Researcher: The target is the exo-alpha-sialidase of Calorimonas adulescens, or possibly one domain of it: MEERPGQLWSDVKGNINQVYSRVLTGIGFANDKIGFLCFRYESADFTPAICRTQDGWITWKKVSITLPSKFDGYGITPLSPAFDGLHDTLPLLLYREDGTNFIIYLTSNDYGKTWTYDETSQSS

The starting nanobody, numbered sequentially along its chain, is: QVQLQESGGGLVQAGGSLRLSCAASEHTGSTIAMGWFRQAPGKEREFVAAIAVIIGRTYYADSVKGRFTISRDNAKRTQYLQMSSLKPEDTAVYYCAADELPVSILSAEDYDYWGQGTQVTVSS

Co-folded model of the target and the binder:
Amino acid sequence: MEERPGQLWSDVKGNINQVYSRVLTGIGFANDKIGFLCFRYESADFTPAICRTQDGWITWKKVSITLPSKFDGYGITPLSPAFDGLHDTLPLLLYREDGTNFIIYLTSNDYGKTWTYDETSQSS
Amino acid sequence: QVQLQESGGGLVQAGGSLRLSCAASEHTGSTIAMGWFRQAPGKEREFVAAIAVIIGRTYYADSVKGRFTISRDNAKRTQYLQMSSLKPEDTAVYYCAADELPVSILSAEDYDYWGQGTQVTVSS
Repeated sequence: MEERPGQLWSDVKGNINQVYSRVLTGIGFANDKIGFLCFRYESADFTPAICRTQDGWITWKKVSITLPSKFDGYGITPLSPAFDGLHDTLPLLLYREDGTNFIIYLTSNDYGKTWTYDETSQSS
Repeated sequence: QVQLQESGGGLVQAGGSLRLSCAASEHTGSTIAMGWFRQAPGKEREFVAAIAVIIGRTYYADSVKGRFTISRDNAKRTQYLQMSSLKPEDTAVYYCAADELPVSILSAEDYDYWGQGTQVTVSS
């Protein structure tokens, strides 16, 4: 399987310093095996990275999220997921250039393998 | 940028011990993984040990488990590889490596920052 367009992690070695700079914005652990590292990029052209391990920090995979279209146009900063066994949550900071920002919450019932947005789950 | 410098290599009799050191530069706040790799003449560079810096968890190749111990002194920004019960097949150049987030901590090609290497020679 060869590298695909938009597969930023395959370009890390030797190419990352100026185009793919990223900032760690979240850390979360469900247990000894399952955990998260979340990043935003310095460039607004890049999507955020939500990286999940399920083998105790040995290997990492990017998790995709899909948000309702009403959030189109926002930059996204993923924060630290929290795992309580009943209501696993992943906060996202949404922002845009006019200074608008707010937090939404995604939920998971499979230890962060999938994350979904539910309007009724947002904090008051 | 991370800059790495190894020390502590040398000649030792089989069954003996050595401690390798790897000092990291003062601006290493984005480093998530640090590891040791080795390369014997005519062979590819192979994984020896790693530490996930944030959580302090350690990982070892099967060939060194029980004989080698990786550790870190956070105040000195220095990691160590304590090698005991050394065998002639441990003879190699040992390299210290670091990365912000390798896809696999076991894969040398996933690490961006490398020291220059220190020779370890184990005589029978």

Modeller: All structures and binding effects here are predicted by computation, and none is measured.

Researcher: The first trial is L101P, in the binder's CDR3. The leucine rests against target R22, F39 and C51. What happens?

Modeller: The calculation strongly disfavors it and gives no reliable pose. Proline probably lacks leucine's reach and constrains the loop.

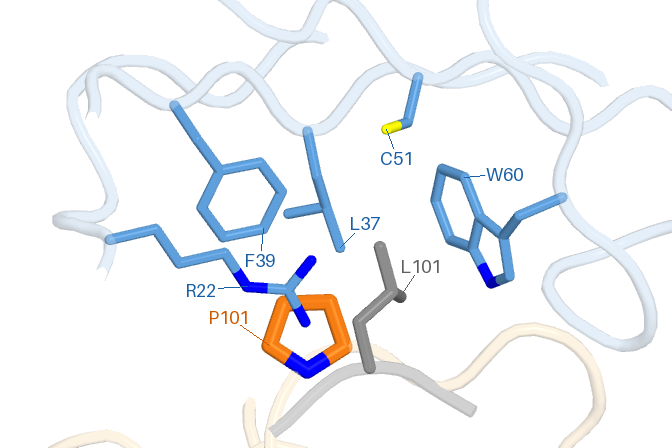
L101P overlaid on the earlier pose near target R22, F39 and C51, with the old side chain gray, the new one orange and target residues blue. Throughout, dashed lines are the polar contacts of just the one model drawn; some don't hold up in repeat predictions, and the text doesn't count them.

Researcher: And I105P? This CDR3 isoleucine lies against target I58, and their backbones hydrogen-bond.

Modeller: It ranks far worse, with the binder's placement uncertain. Proline has no amide hydrogen and may disrupt that backbone pairing.

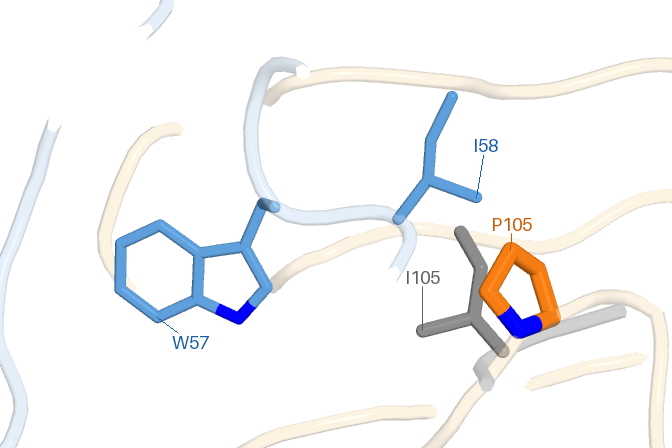
I105P overlaid on the earlier pose near target W57 and I58.

Researcher: Next is I54F+V103L+L106R+D112N. In CDR2, I54 touches target I27. In CDR3, V103 pairs with the backbone of target W60, L106 contacts target I58, and D112 grazes target K13.

Modeller: Computed binding drops sharply, and no dependable pose emerges. Arginine may suit the nonpolar I58 poorly, but no mutation is isolated.

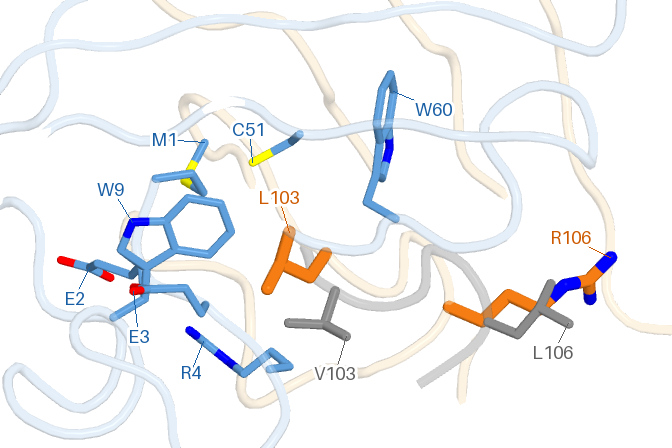
V103L and L106R, with target residues including W9, C51 and W60.

Researcher: What about S30N+E100W+D112N? S30 in CDR1 has no lasting contact, E100 in CDR3 forms a salt bridge with target R22, and D112 grazes target K13.

Modeller: This ranks better and becomes the reference. The binder shifts, setting W100 against target L37 and W60, while both asparagines make only glancing contacts. Binder L101 leaves target F39, and binder P102 settles on target F39, C51 and W60. Nonpolar packing may outweigh the lost salt bridge, though the mutations share the credit.

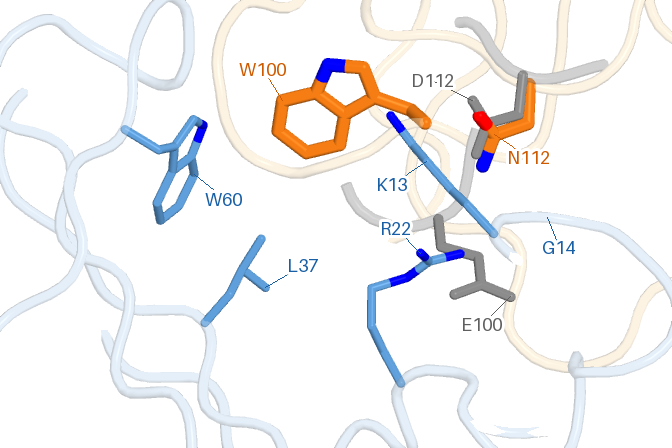
E100W and D112N near target K13, R22, L37 and W60, with the old binder overlaid on the new pose.

Researcher: Now I32T+R57I+P102R+I105R. I32 in CDR1 touches target F39, and R57 in CDR2 hydrogen-bonds to the backbone of target D32. P102 and I105 keep the contacts just described.

Modeller: These are predicted to destabilize the complex severely, leaving the pose unresolved. Putting charges against hydrophobic surface is a plausible cause.

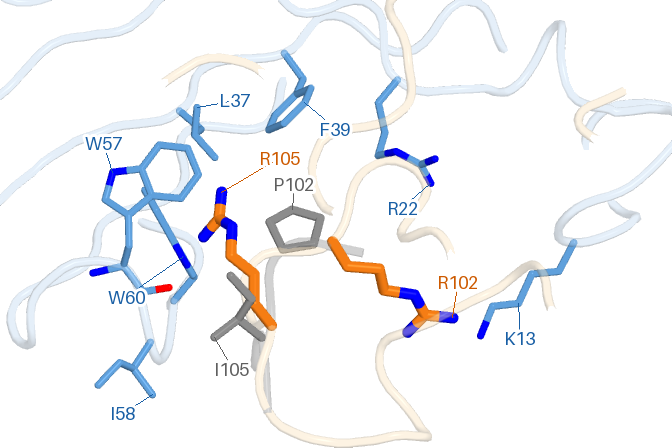
P102R and I105R overlaid on the earlier pose near target F39, I58 and W60.

Researcher: How does D99Q fare? In the reference, this CDR3 aspartate has a salt bridge to target R22.

Modeller: Computed binding goes up, making this the reference. Q99 has no persistent target contact, but the pose moves. Binder N30 now packs against target R22, I32 against target L37 and Y113 against target I16, while binder W100 leaves target W60. The benefit seems indirect, perhaps from freeing R22 to meet CDR1.

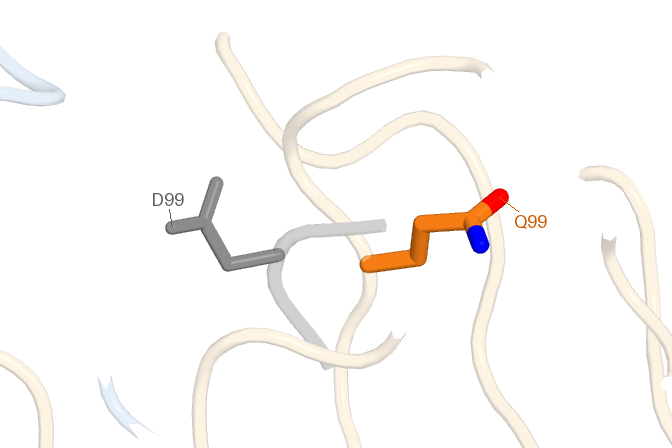
D99Q, with the old binder overlaid on the new pose and no target residue close enough to draw.

Researcher: Consider N30D+L101Y+S104H+Y113V. N30 hydrogen-bonds to target R22, which L101 now only brushes. In CDR3, S104 skims target I58 and T59, and Y113 touches target I16.

Modeller: The ranking is essentially unchanged, so the reference stays. In a shifted pose, Y101 lies against target V19 and R22 and hydrogen-bonds to the V19 backbone, and H104 meets target T59. D30 loses the hydrogen bonds and V113 loses its contact, so gains and losses may cancel.

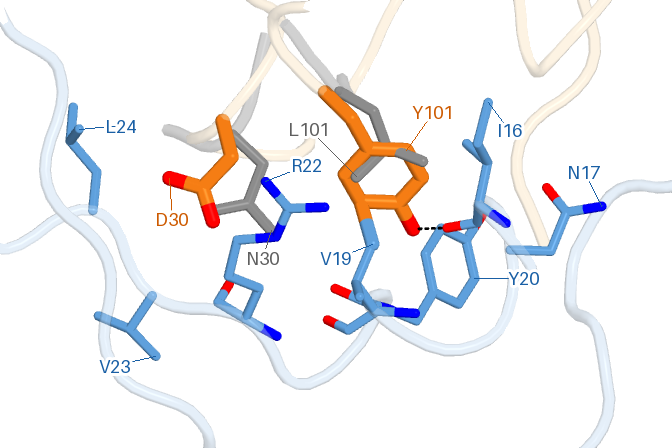
L101Y and N30D near target V19, R22 and L24.

Researcher: And T28W+P102Y+E109H+Y113V? T28 in CDR1 and E109 in CDR3 have no stable contacts. P102 sits on target F39, C51 and W60, and Y113 on target I16.

Modeller: It is heavily disfavored, with no trustworthy pose. Tyrosine may fit poorly in proline's place, though the other mutations could contribute.

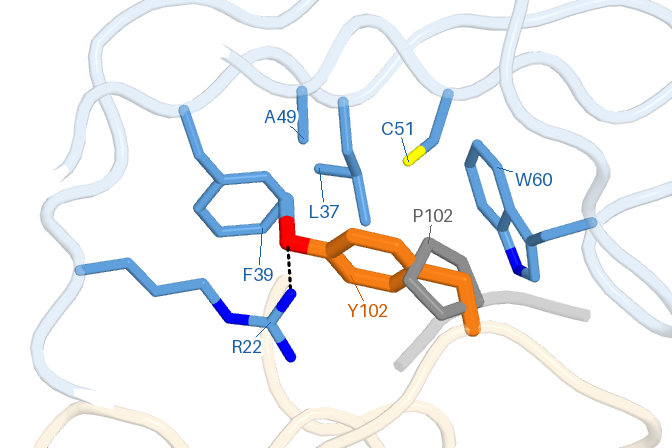
P102Y near target F39, C51 and W60.

Researcher: Next comes E26R+R57N+I105T. E26 in CDR1 makes no regular contact, R57 bonds to the backbone of target D32, and I105 pairs with target I58.

Modeller: Computed binding falls a long way. T105 keeps its I58 contacts and adds hydrogen bonds to the backbone of target W57 and I58. However, the binder moves, N57 merely brushes target G56, and binder Y113 leaves target I16, while R26 stays unengaged. Losing arginine's reach at 57 may matter, but the contacts don't fully explain the drop.

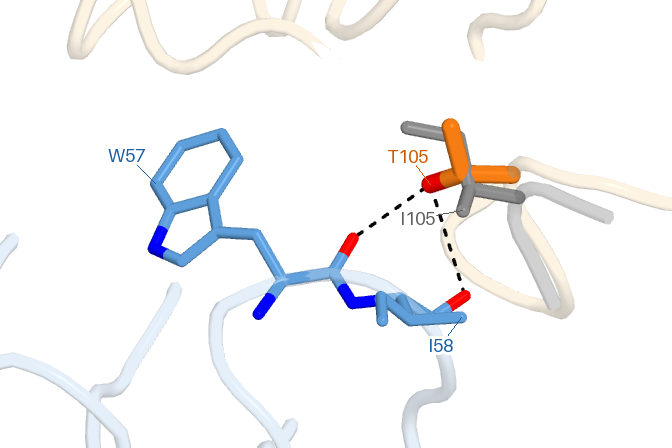
I105T beside target W57 and I58.

Researcher: What of I54F+Y59I+V103A+S107D? I54 now touches target W57. Y59 in CDR2 bonds to the backbone of target G56 and contacts target I58. V103 pairs with target W60, and S107 in CDR3 has no fixed partner.

Modeller: The calculation favors this set, and it becomes the reference. F54 spreads across target L24, I27, L37 and W57, while I59 and D107 have no lasting contacts and A103 only glancing ones. As the pose shifts, binder R57 trades the backbone of target D32 for that of D55, and binder Y113 leaves target I16. Binder Q1 meets target Y20, and L101 reaches target Q18. The larger ring plausibly covers the hydrophobic patch better, but I54F is not isolated and also appeared in an earlier, disfavored set.

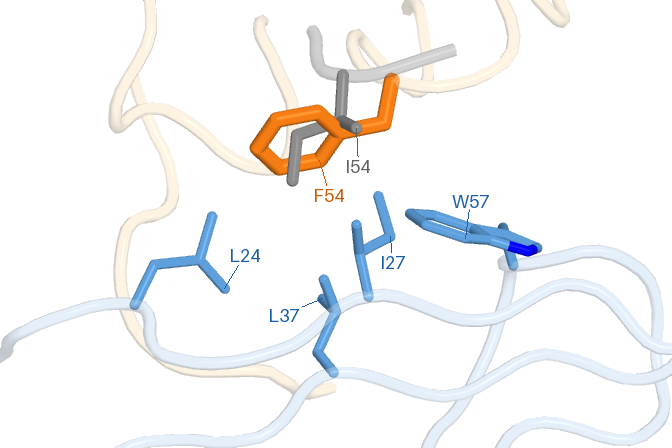
I54F among target L24, I27, L37 and W57.

Researcher: Then I32L+N112D+Y113L. I32 contacts target L37. N112 now hydrogen-bonds with the backbone of target K13 and touches V19, and Y113 lies on target V12, V19 and Y20.

Modeller: That ranks much worse. L32 keeps target L37 and adds W57, and binder A52 also meets target W57 as the pose changes. But D112 and L113 disengage, and binder F54 loses target L37. Releasing the end of CDR3 is the likely cost.

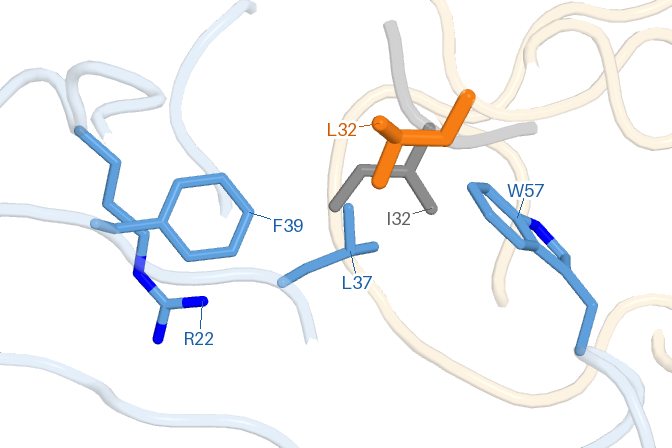
I32L near target L37, F39 and W57.

Researcher: What does P102E do alone? The proline still sits on target F39, C51 and W60.

Modeller: It is predicted to destabilize the complex greatly, and no convincing pose remains. Glutamate probably puts a charge in a nonpolar site and loosens the loop.

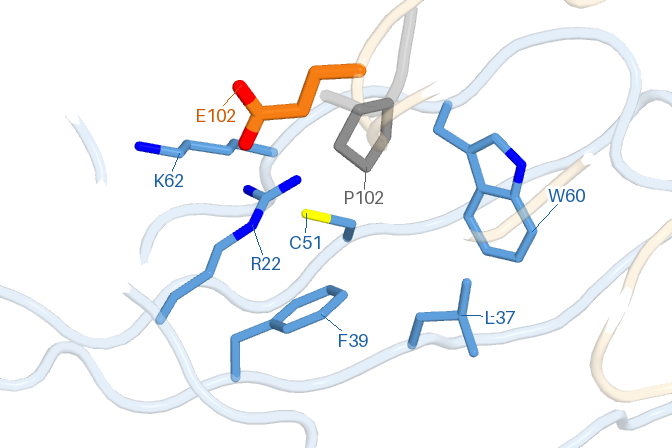
P102E near target F39, C51 and W60.

Researcher: And I55V+P102V+A103V+I105L? I55 in CDR2 contacts target F29 and W57. P102 is as before, A103 skims target I58, T59 and W60, and I105 pairs with target I58.

Modeller: The calculation strongly disfavors it and cannot place the binder reliably. All the replacements are nonpolar, which suggests shape matters too.

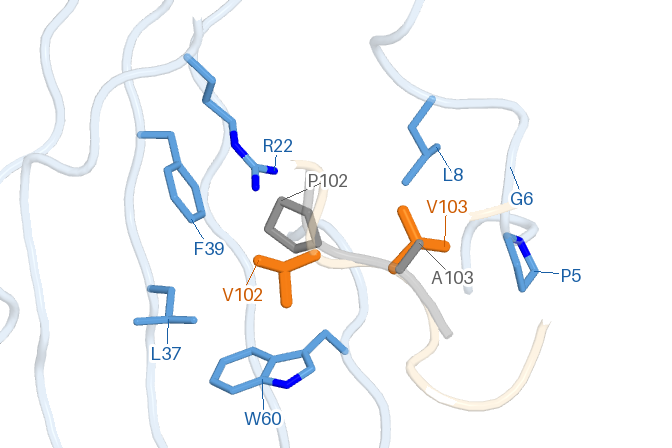
P102V and A103V, with target residues including L37, F39 and W60.

Researcher: How about I32F+I55L+P102F? I32 touches target L37, I55 touches target F29 and W57, and P102 has its usual partners.

Modeller: Computed binding goes down steeply, without a settled pose. The added rings may crowd each other around target L37 and F39.

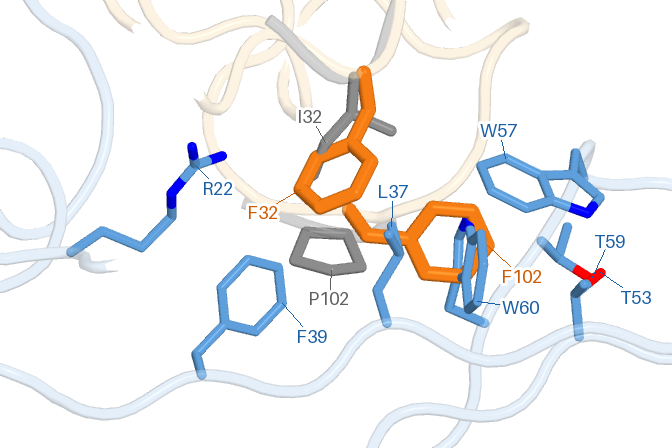
P102F and I32F overlaid on the earlier pose near target L37, F39 and W60.

Researcher: Take N30I+P102I+D107S+N112Y. N30 hydrogen-bonds with target R22 and N112 with target K13. P102 sits on the same patch, and D107 lacks a partner.

Modeller: This ranks far below the reference, and its pose is uncertain. Replacing the proline and both engaged asparagines may disturb several anchors at once.

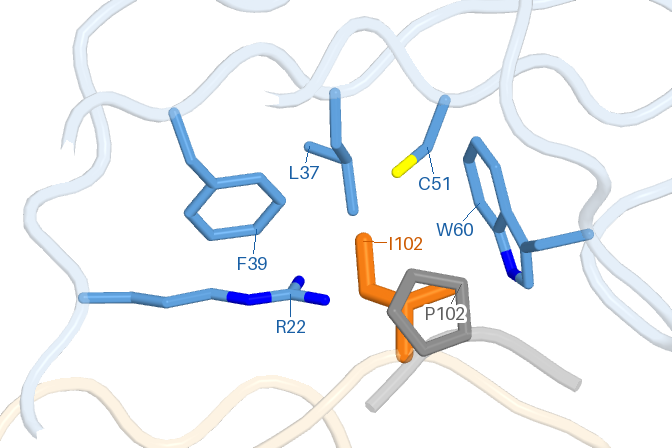
P102I near target F39, C51 and W60.

Researcher: And I32R+L101V+A103H+N112F? I32 touches target L37, and L101 lies on target Q18, V19 and R22. A103 brushes target I58, T59 and W60, and N112 bonds to target K13.

Modeller: It is disfavored by a wide margin, again with no reliable pose. Arginine beside target L37, or valine's shorter reach, could be responsible.

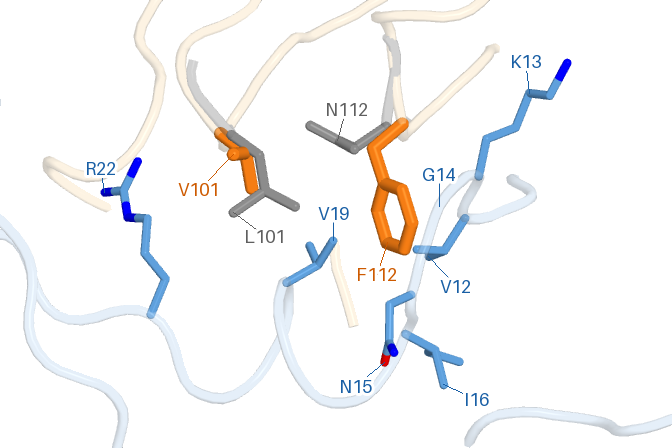
L101V and N112F overlaid on the earlier pose near target K13, V19 and R22.

Researcher: Which design ranks best overall?

Modeller: The one carrying S30N+I54F+Y59I+D99Q+E100W+V103A+S107D+D112N. It ranks far better than the start and has a confidently predicted interface: QVQLQESGGGLVQAGGSLRLSCAASEHTGNTIAMGWFRQAPGKEREFVAAIAVFIGRTIYADSVKGRFTISRDNAKRTQYLQMSSLKPEDTAVYYCAAQWLPASILDAEDYNYWGQGTQVTVSS

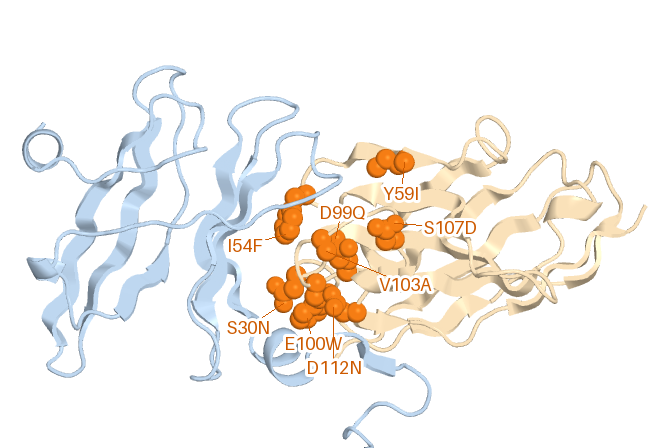
The final complex, with the target pale blue, the binder pale orange and side chains that differ from the start as orange spheres.

Researcher: What does this target want from a binder?

Modeller: The predictions favor fitted hydrophobic contacts. Binder F54 covers target L24, I27, L37 and W57, supported by I32 on target L37 and I55 on target F29 and W57. Binder P102 suits target F39, C51 and W60. Every variant replacing it ranks far worse, although only glutamate is tested alone.

Around target V19 and R22, they favor large side chains, W100 and L101, with neutral Q99 and a hydrogen-bonding N30 on the binder. Salt bridges to R22 appear dispensable.

Backbone bonds hold the edges. Binder I105 pairs with target I58, flanked by binder L106, and the binder's long R57 reaches target D55 and G56. Binder N112 bonds to target K13, beside the aromatic Y113 on target V12, V19 and Y20. The binder's framework adds bonds from L4, W114 and Q116 to target S10, D11 and W9.

The predictions argue against proline at binder 101 or 105, a charge at 102 and, less certainly, replacing R57 or the N112 and Y113 pair.